Shaping a nanobody against a PEGA domain-containing protein

The target is a PEGA domain-containing protein from Bacteroidota, and the chain used here may be a single domain of it.

Target sequence: MKKQYLLIWLLCLPLLSLAQQKEGRLQLSYAFTGIKEGYNHQEKVDLYLNDKLIYSGPAAAMDEKRAMDVSLPPGTWELRLESWEWYDEQWEAQTVANGYNIDAVWTSTIKVKKKKKLKIDLEFDIAQNEIREL

Starting nanobody: QVQLVESGGGLVQPGGSLRLSCVASGFTSDVYLTNWFRQAPGKEREFVAGVRFNNGKTYYADSVKGRFTVSRDDAKNTVYLQMNSLKPEDTGVYYCKRFWGRGRDSLWGQGTQVTVSS

Computed backbone of the complex, before any changes:
């Protein structure tokens, strides 16, 4: 078993290197702060690139920091990150429209360069209703 | 016992103005947010604007920014929506929705019709 996984792992290394040489990478992390006691609910995010869903994160408590690593073709892209909270047996967008203290929707225009890594760290400050790039 | 009543709707020409009122009664809870929504025929109810009570911060949908203003008069327990430079696409039934408490308790009003037509 260990020998089989090691062999498969070694054979995959060249393919990963070639993919990284043709594309850039986006490393996006986010965390919520200012969570009121009793409001640490299950949350997930959806990440859109030019309005196309490219990543949907696993659900976890809001006080857990999460990250994603996405390979992208070079170019200029419009990102949108939407946060969803588990409420009343369904996922609900975490927005002021739905009664939340924050519009947990972040947008940005990014440039992805071949073989380069772009790192973005976000703080969703619920107490102040602000989204900050760190 | 608790009620929200919208008023101030009507028929107006494009470029005109209206002021909507959302009058609340019977509330004894910690209200934190009042939002305005609208629903055009055949469409889903959509967010228009809102105001947070603890700090007065206001929020606007992109389609109404610069044209609509939310305000409040706490003595009258009323939230207003001032609508300027009205367009035919602003036509619909306008609702206020009030939020309170830890569980995001909420209540809708019954709505007021706004029609923008030449």
């Amino acid at each position: 078993m260990k020998k089989q996984y090691l062999l498969i792992w070694l054979l995959c290394l060249p393919l990963l290197s070639l993919a990284q040489q043709k594309e850039g990478r986006l490393q996006l992390s986010y965390a919520f702060t200012g969570i009121k006691e009793g409001y640490n609910h299950q949350e997930k995010v959806d990440l859109y690139l030019n309005d196309k869903l490219i990543y949907s994160g696993p659900a976890a408590a809001m006080d857990e920091k999460r990250a994603m690593d996405v390979s992208l073709p070079p170019g200029t892209w419009e990102l949108r990150l939407e946060s969803w909270e588990w409420y009343d047996e369904q996922w609900e967008a975490q927005t002021v429209a739905n009664g939340y203290n924050i519009d947990a929707v972040w947008t940005s225009t990014i440039k992805v360069k071949k073989k380069k890594k772009l790192k973005i760290d976000l703080e969703f400050d619920i107490a102040q209703n602000e989204i900050r790039e760190l | 016992q608790v009620q929200l009543v919208e008023s101030g709707g009507g028929l107006v020409q494009p470029g005109g103005s209206l002021r909507l009122s959302c009058v609340a009664s019977g509330f004894t809870s910690d209200v934190y947010l009042t939002n305005w929504f609208r629903q055009a025929p055949g469409k889903e109810r959509e967010f228009v604007a809102g105001v947070r009570f603890n700090n007065g911060k206001t929020y606007y949908a992109d389609s109404v920014k610069g044209r609509f203003t939310v305000s409040r008069d706490d003595a009258k327990n009323t939230v207003y929506l001032q609508m300027n430079s009205l367009k035919p696409e602003d036509t619909g039934v306008y609702y206020c929705k009030r939020f309170w408490g830890r569980g995001r308790d909420s209540l809708w009003g019954q709505g007021t019709q706004v029609t923008v037509s030449s």

The site centers on the target's short helix from Val96 to Asn98 and the following loop, which carries Gly99, Tyr100, Asn101 and Asp103. One flank offers Ala127, Gln128 and Asn129. The other mixes the rings of Tyr39 and Tyr87 with charged residues such as Lys36, Asp88 and Glu92. The nanobody starts with its CDR1 loop at the center, CDR2 near the first flank and CDR3 reaching the second. All structures and outcomes described here are predictions, and none rests on a measurement.

Round 1 makes the mutation Arg52→Ile in CDR2, which comes out far ahead of the starting design in the prediction. The arginine only grazes target Asn101, whereas isoleucine packs against both Asn101 and Asn129. Nearby, binder Asn55 gains a hydrogen bond to target Asn129, while binder Tyr59 trades its contacts with that residue for packing on target Asp103. A compact, branched side chain probably fits here better than a long, charged one. This design becomes the baseline, the best so far, on which further mutations are made.

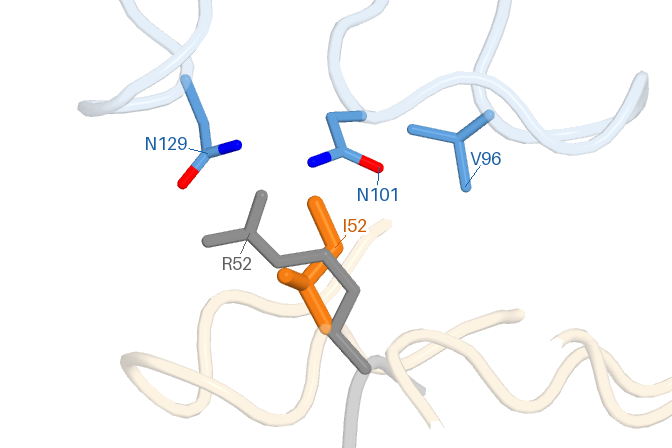
Arg52→Ile beside target Val96, Asn101 and Asn129, with the old side chain in gray, the new one in orange and target residues in blue. These views use one predicted model apiece and draw its polar contacts as dashes; a bond that most other predictions lack is treated as absent in the text.

Round 2 combines Leu33→Tyr in CDR1 with Arg104→Asn in CDR3, and the pair is predicted to destabilize the complex greatly. In the baseline, Leu33 rests on target Val96 and Gly99. Arg104 lies against target Tyr87 and Tyr100, forms a salt bridge with Glu92, and hydrogen bonds to Tyr100 and the Asn98 backbone. The variant cannot be placed reliably on the target. Crowding by the tyrosine or loss of the arginine's charge and reach could each be responsible.

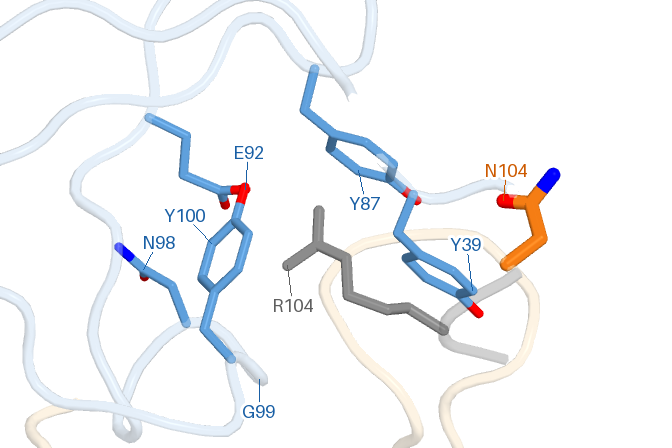
Arg104→Asn, overlaid on the earlier design's pose, with target Tyr39, Tyr87, Glu92, Asn98, Gly99 and Tyr100.

In round 3, Lys57→Pro in CDR2 together with Arg104→Leu comes out far behind in the prediction, again without a dependable binding geometry. Proline cannot supply the lysine's hydrogen bond to the backbone of target Asn129, and leucine cannot pair with target Glu92. Both double mutants remove binder Arg104, which suggests that it matters, although neither isolates it.

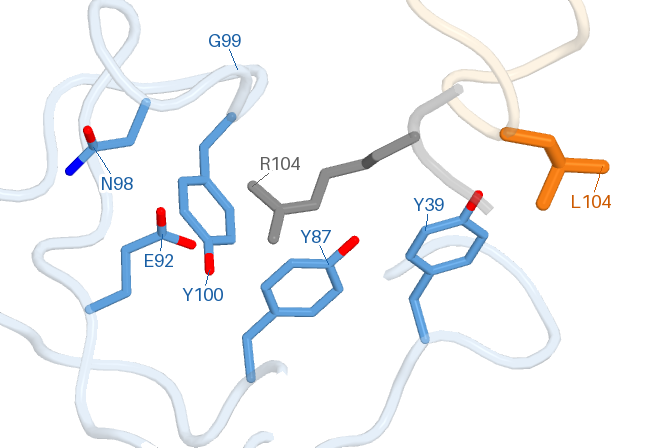
Arg104→Leu, overlaid on the earlier design's pose, with target Tyr39, Tyr87, Glu92, Asn98, Gly99 and Tyr100.

Round 4 tries Asn54→Val in CDR2, a change expected to help. The asparagine merely brushes target Ala127 and Asn129, but valine settles against Gln128, plausibly covering the nonpolar part of that residue. Binder Asn55 now packs on target Asn129 and takes over from binder Lys57 in bonding to its backbone, and binder Ile52 reaches target Val96. Val54 joins Ile52 in the baseline.

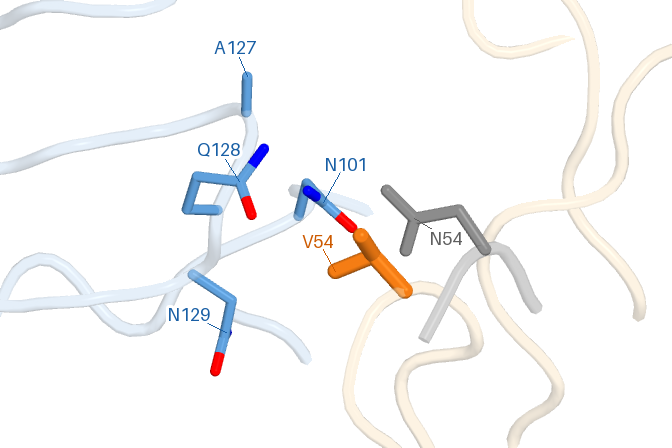
Asn54→Val with target Asn101, Ala127, Gln128 and Asn129.

Round 5 introduces Leu33→Ala, and the prediction puts it far behind. No trustworthy pose emerges. A lone methyl group probably cannot fill the space that leucine occupies against target Val96 and Gly99. Because glycine has no side chain, the binder must supply the bulk for close packing there.

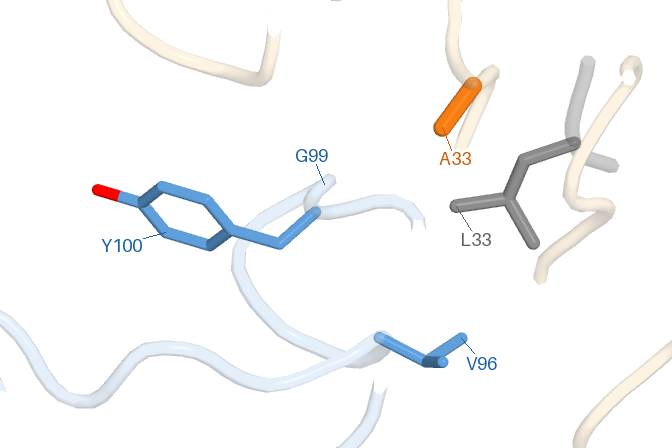
Leu33→Ala with target Val96, Gly99 and Tyr100.

In round 6, Arg102→Val in CDR3 leaves the prediction essentially unchanged. The arginine packs and forms a salt bridge with target Glu37, and its backbone bonds to target Tyr39. Valine touches target Lys36 instead, and binder Gly103 also loses its bond to Tyr39. The old polar contacts seem replaceable, perhaps because water competes for them. The baseline keeps Arg102.

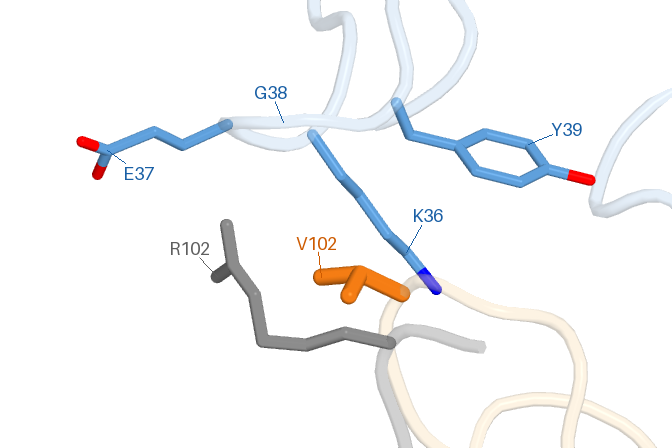
Arg102→Val with target Lys36, Glu37, Gly38 and Tyr39.

Round 7 makes Tyr59→Glu in CDR2, which is expected to hurt. In the current baseline, the tyrosine lies against target Val96 and Asp103 and again hydrogen bonds to Asn129. Glutamate retains the Val96 contact but brings a negative charge close to Asp103. Repulsion is a likely cause, and binder Ile52, Val54 and Asn55 also lose contacts.

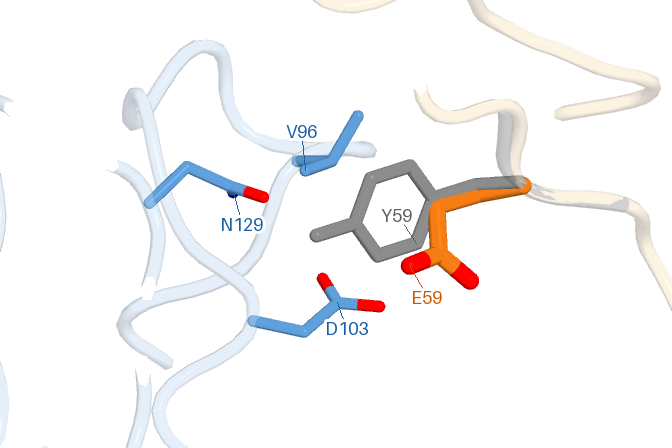
Tyr59→Glu with target Val96, Asp103 and Asn129.

Round 8 pairs Phe99→Gln with Arg102→Trp, both in CDR3, and is predicted to destabilize the complex severely. Phe99 had covered target Gly99 and Arg102 had engaged target Glu37 and Tyr39, but the variant's placement is too uncertain to read. Since valine is tolerated at 102, losing the arginine is an unlikely explanation by itself. The missing phenyl ring, the bulky tryptophan or both may be at fault.

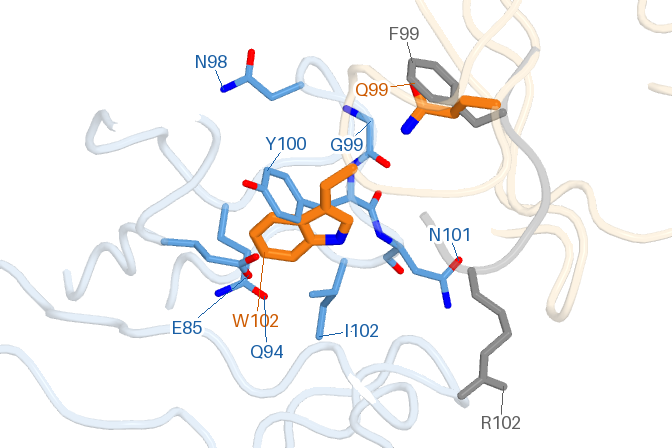
Phe99→Gln and Arg102→Trp, overlaid on the earlier design's pose, with target Glu85, Gln94 and Asn98 through Ile102.

Round 9 tests Leu33→Ile, which falls far behind in the prediction. Isoleucine still touches target Gly99 but exchanges Val96 for Tyr100. Binder Tyr32 loses its hold on target Gly99 and Asn101, and binder Ile52 leaves target Val96. New contacts with target Ala97 and Asn129 do not compensate. Leucine and isoleucine are the same size, so shape appears decisive: branching next to the backbone may shift how the nanobody sits.

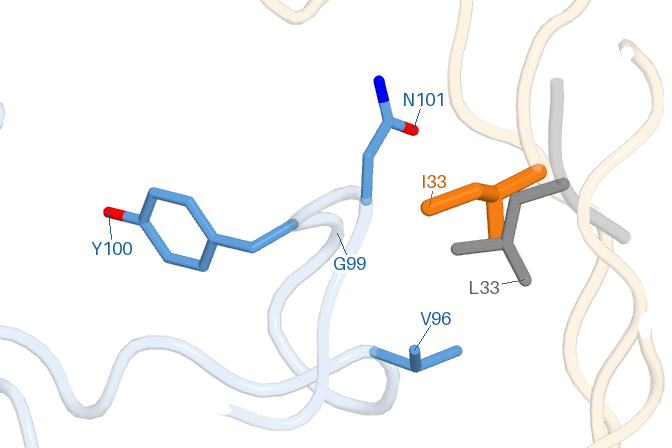
Leu33→Ile with target Val96, Gly99, Tyr100 and Asn101.

Round 10 combines Arg102→Asn with Gly103→Pro in CDR3, and together they are predicted to stabilize the complex. The old residues bond through their backbones to target Tyr39. Now Asn102 packs on that tyrosine and hydrogen bonds to target Tyr87, while Pro103 rests on target Gly99 and Tyr100. The salt bridge to target Glu37 goes, as do some contacts of binder Gly101 and Arg104. Proline may add nonpolar surface and stiffen the loop, but neither mutation is tested alone. Both enter the baseline.

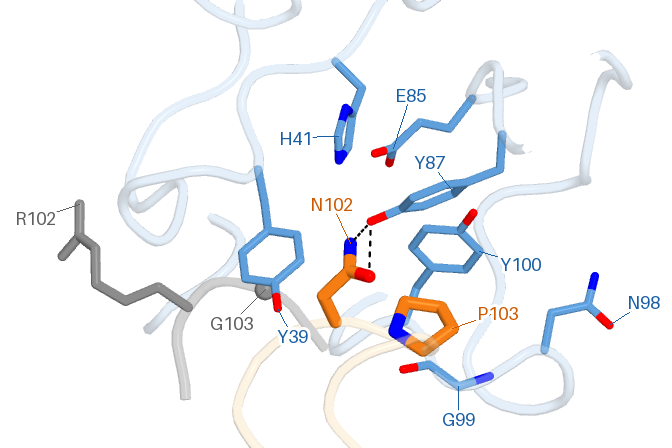
Arg102→Asn and Gly103→Pro, with the old binder overlaid on the new pose, among target residues including Tyr39, Tyr87, Gly99 and Tyr100.

In round 11, Phe99→Tyr comes out about level in the prediction. Either ring covers target Gly99, and the added hydroxyl appears to contribute little. Phe99 stays.

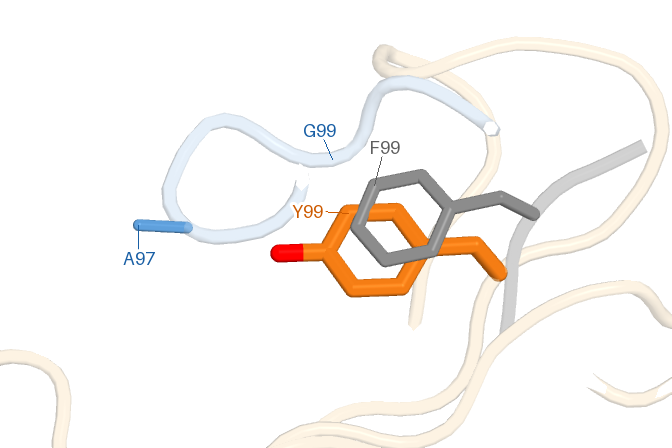
Phe99→Tyr with target Ala97 and Gly99.

Round 12 makes Tyr32→Asp in CDR1, which is expected neither to help nor to hurt. Aspartate touches target Asn101 as tyrosine does, so the ring seems dispensable. The hydrogen bond from binder Asn102 to target Tyr87 disappears without evident cost. The mutation is not kept.

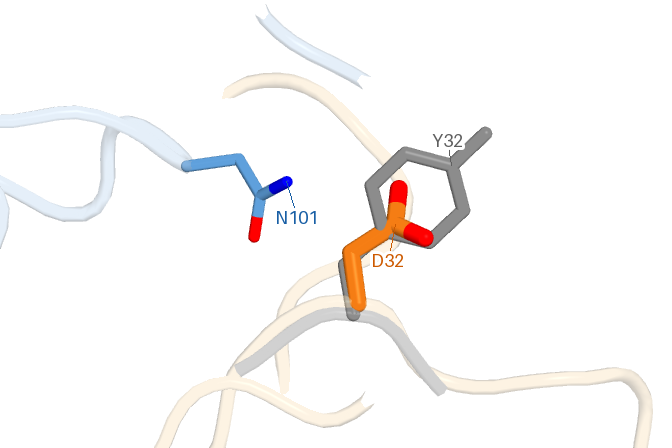
Tyr32→Asp with target Asn101.

Round 13 tries Tyr32→His, with no appreciable predicted effect. Histidine also preserves the contact with target Asn101, and the same bond to target Tyr87 is lost. Position 32 thus appears to accept quite different side chains, and the baseline retains tyrosine.

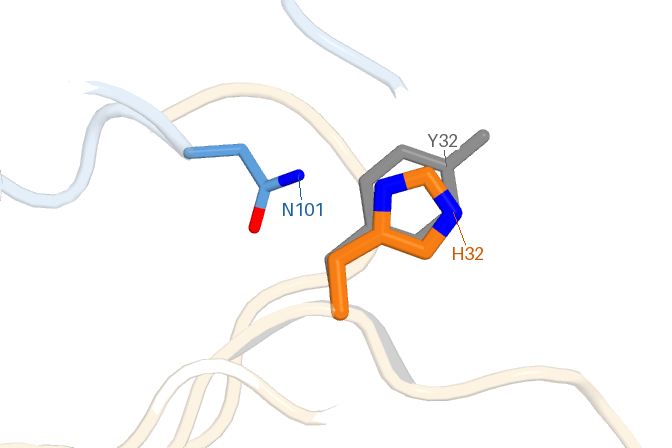
Tyr32→His with target Asn101.

Round 14 joins Asn55→Gly in CDR2 to Asp105→Glu in CDR3, a combination predicted to destabilize the complex. Asn55 had packed and hydrogen bonded with target Asn129, and Asp105 had formed a salt bridge with target Lys36. Neither replacement keeps a consistent contact, even though glutamate preserves the charge. Binder Val54 and Tyr59 also lose contacts with target Gln128 and Asn129, respectively, although binder Lys57 regains its backbone bond there. Either mutation could account for the decline.

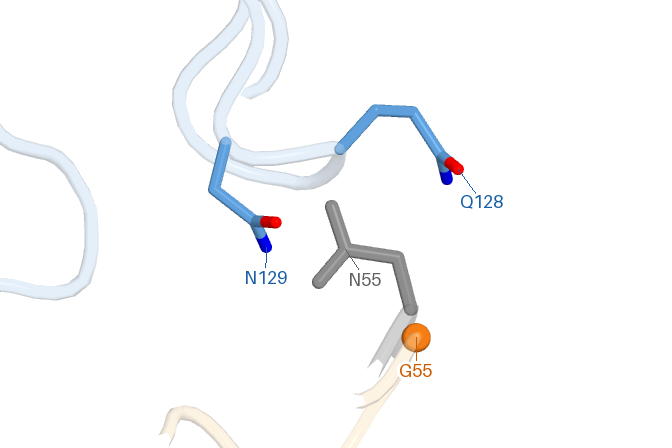
Asn55→Gly with target Gln128 and Asn129.

In round 15, Lys57→Asp comes out behind in the prediction. Both side chains only skim target Asn129. Binder Asn102 loses its bond to target Tyr87, but that also happens in the neutral rounds at position 32, so the contacts do not explain this result. Lys57 stays.

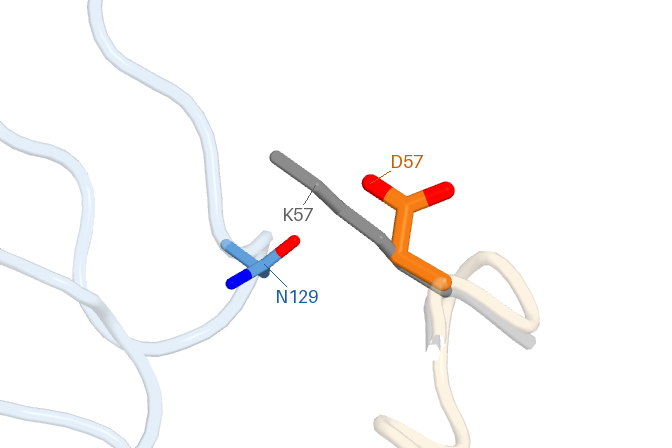
Lys57→Asp with target Asn129.

The best design is the baseline from round 10, carrying Arg52→Ile, Asn54→Val, Arg102→Asn and Gly103→Pro. It comes out far ahead of the starting nanobody in the prediction, and its interface is modelled with confidence.

Final nanobody: QVQLVESGGGLVQPGGSLRLSCVASGFTSDVYLTNWFRQAPGKEREFVAGVIFVNGKTYYADSVKGRFTVSRDDAKNTVYLQMNSLKPEDTGVYYCKRFWGNPRDSLWGQGTQVTVSS

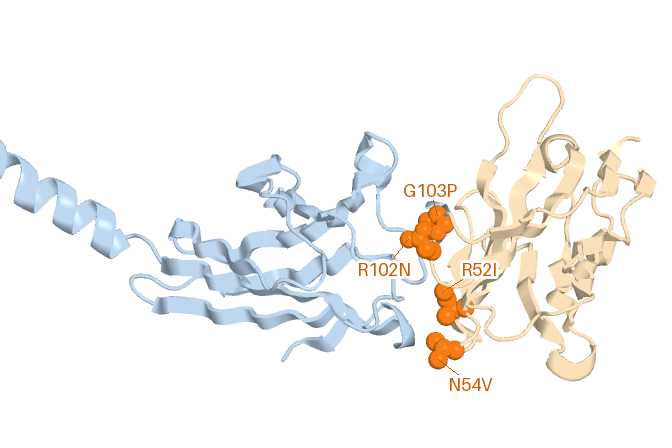
The final complex, with the target in pale blue, the binder in pale orange and the side chains that differ from the start as orange spheres.

At the center of this site, the predictions favor a closely fitted nonpolar surface. Binder position 33 wants leucine against target Val96 and Gly99, and either phenylalanine or tyrosine serves at binder position 99. In CDR2, they favor the compact hydrophobic residues Ile52 and Val54 against target Asn101, Gln128 and Asn129, with binder Asn55 and Tyr59 supplying hydrogen bonds to Asn129. In CDR3, they favor the Asn102 and Pro103 pair among the target's tyrosines. Binder Arg104 ends up bridging target Asp88 and Glu92, and binder Asp105 pairs with target Lys36. Both look worth keeping, although each is changed only alongside another mutation.

Binder position 32 leaves room for variation. The predictions argue against shrinking or rebranching Leu33, placing an acidic residue at 57 or 59, and making combined changes that strip out the ring at 99 or the polar contacts at 55, 104 and 105.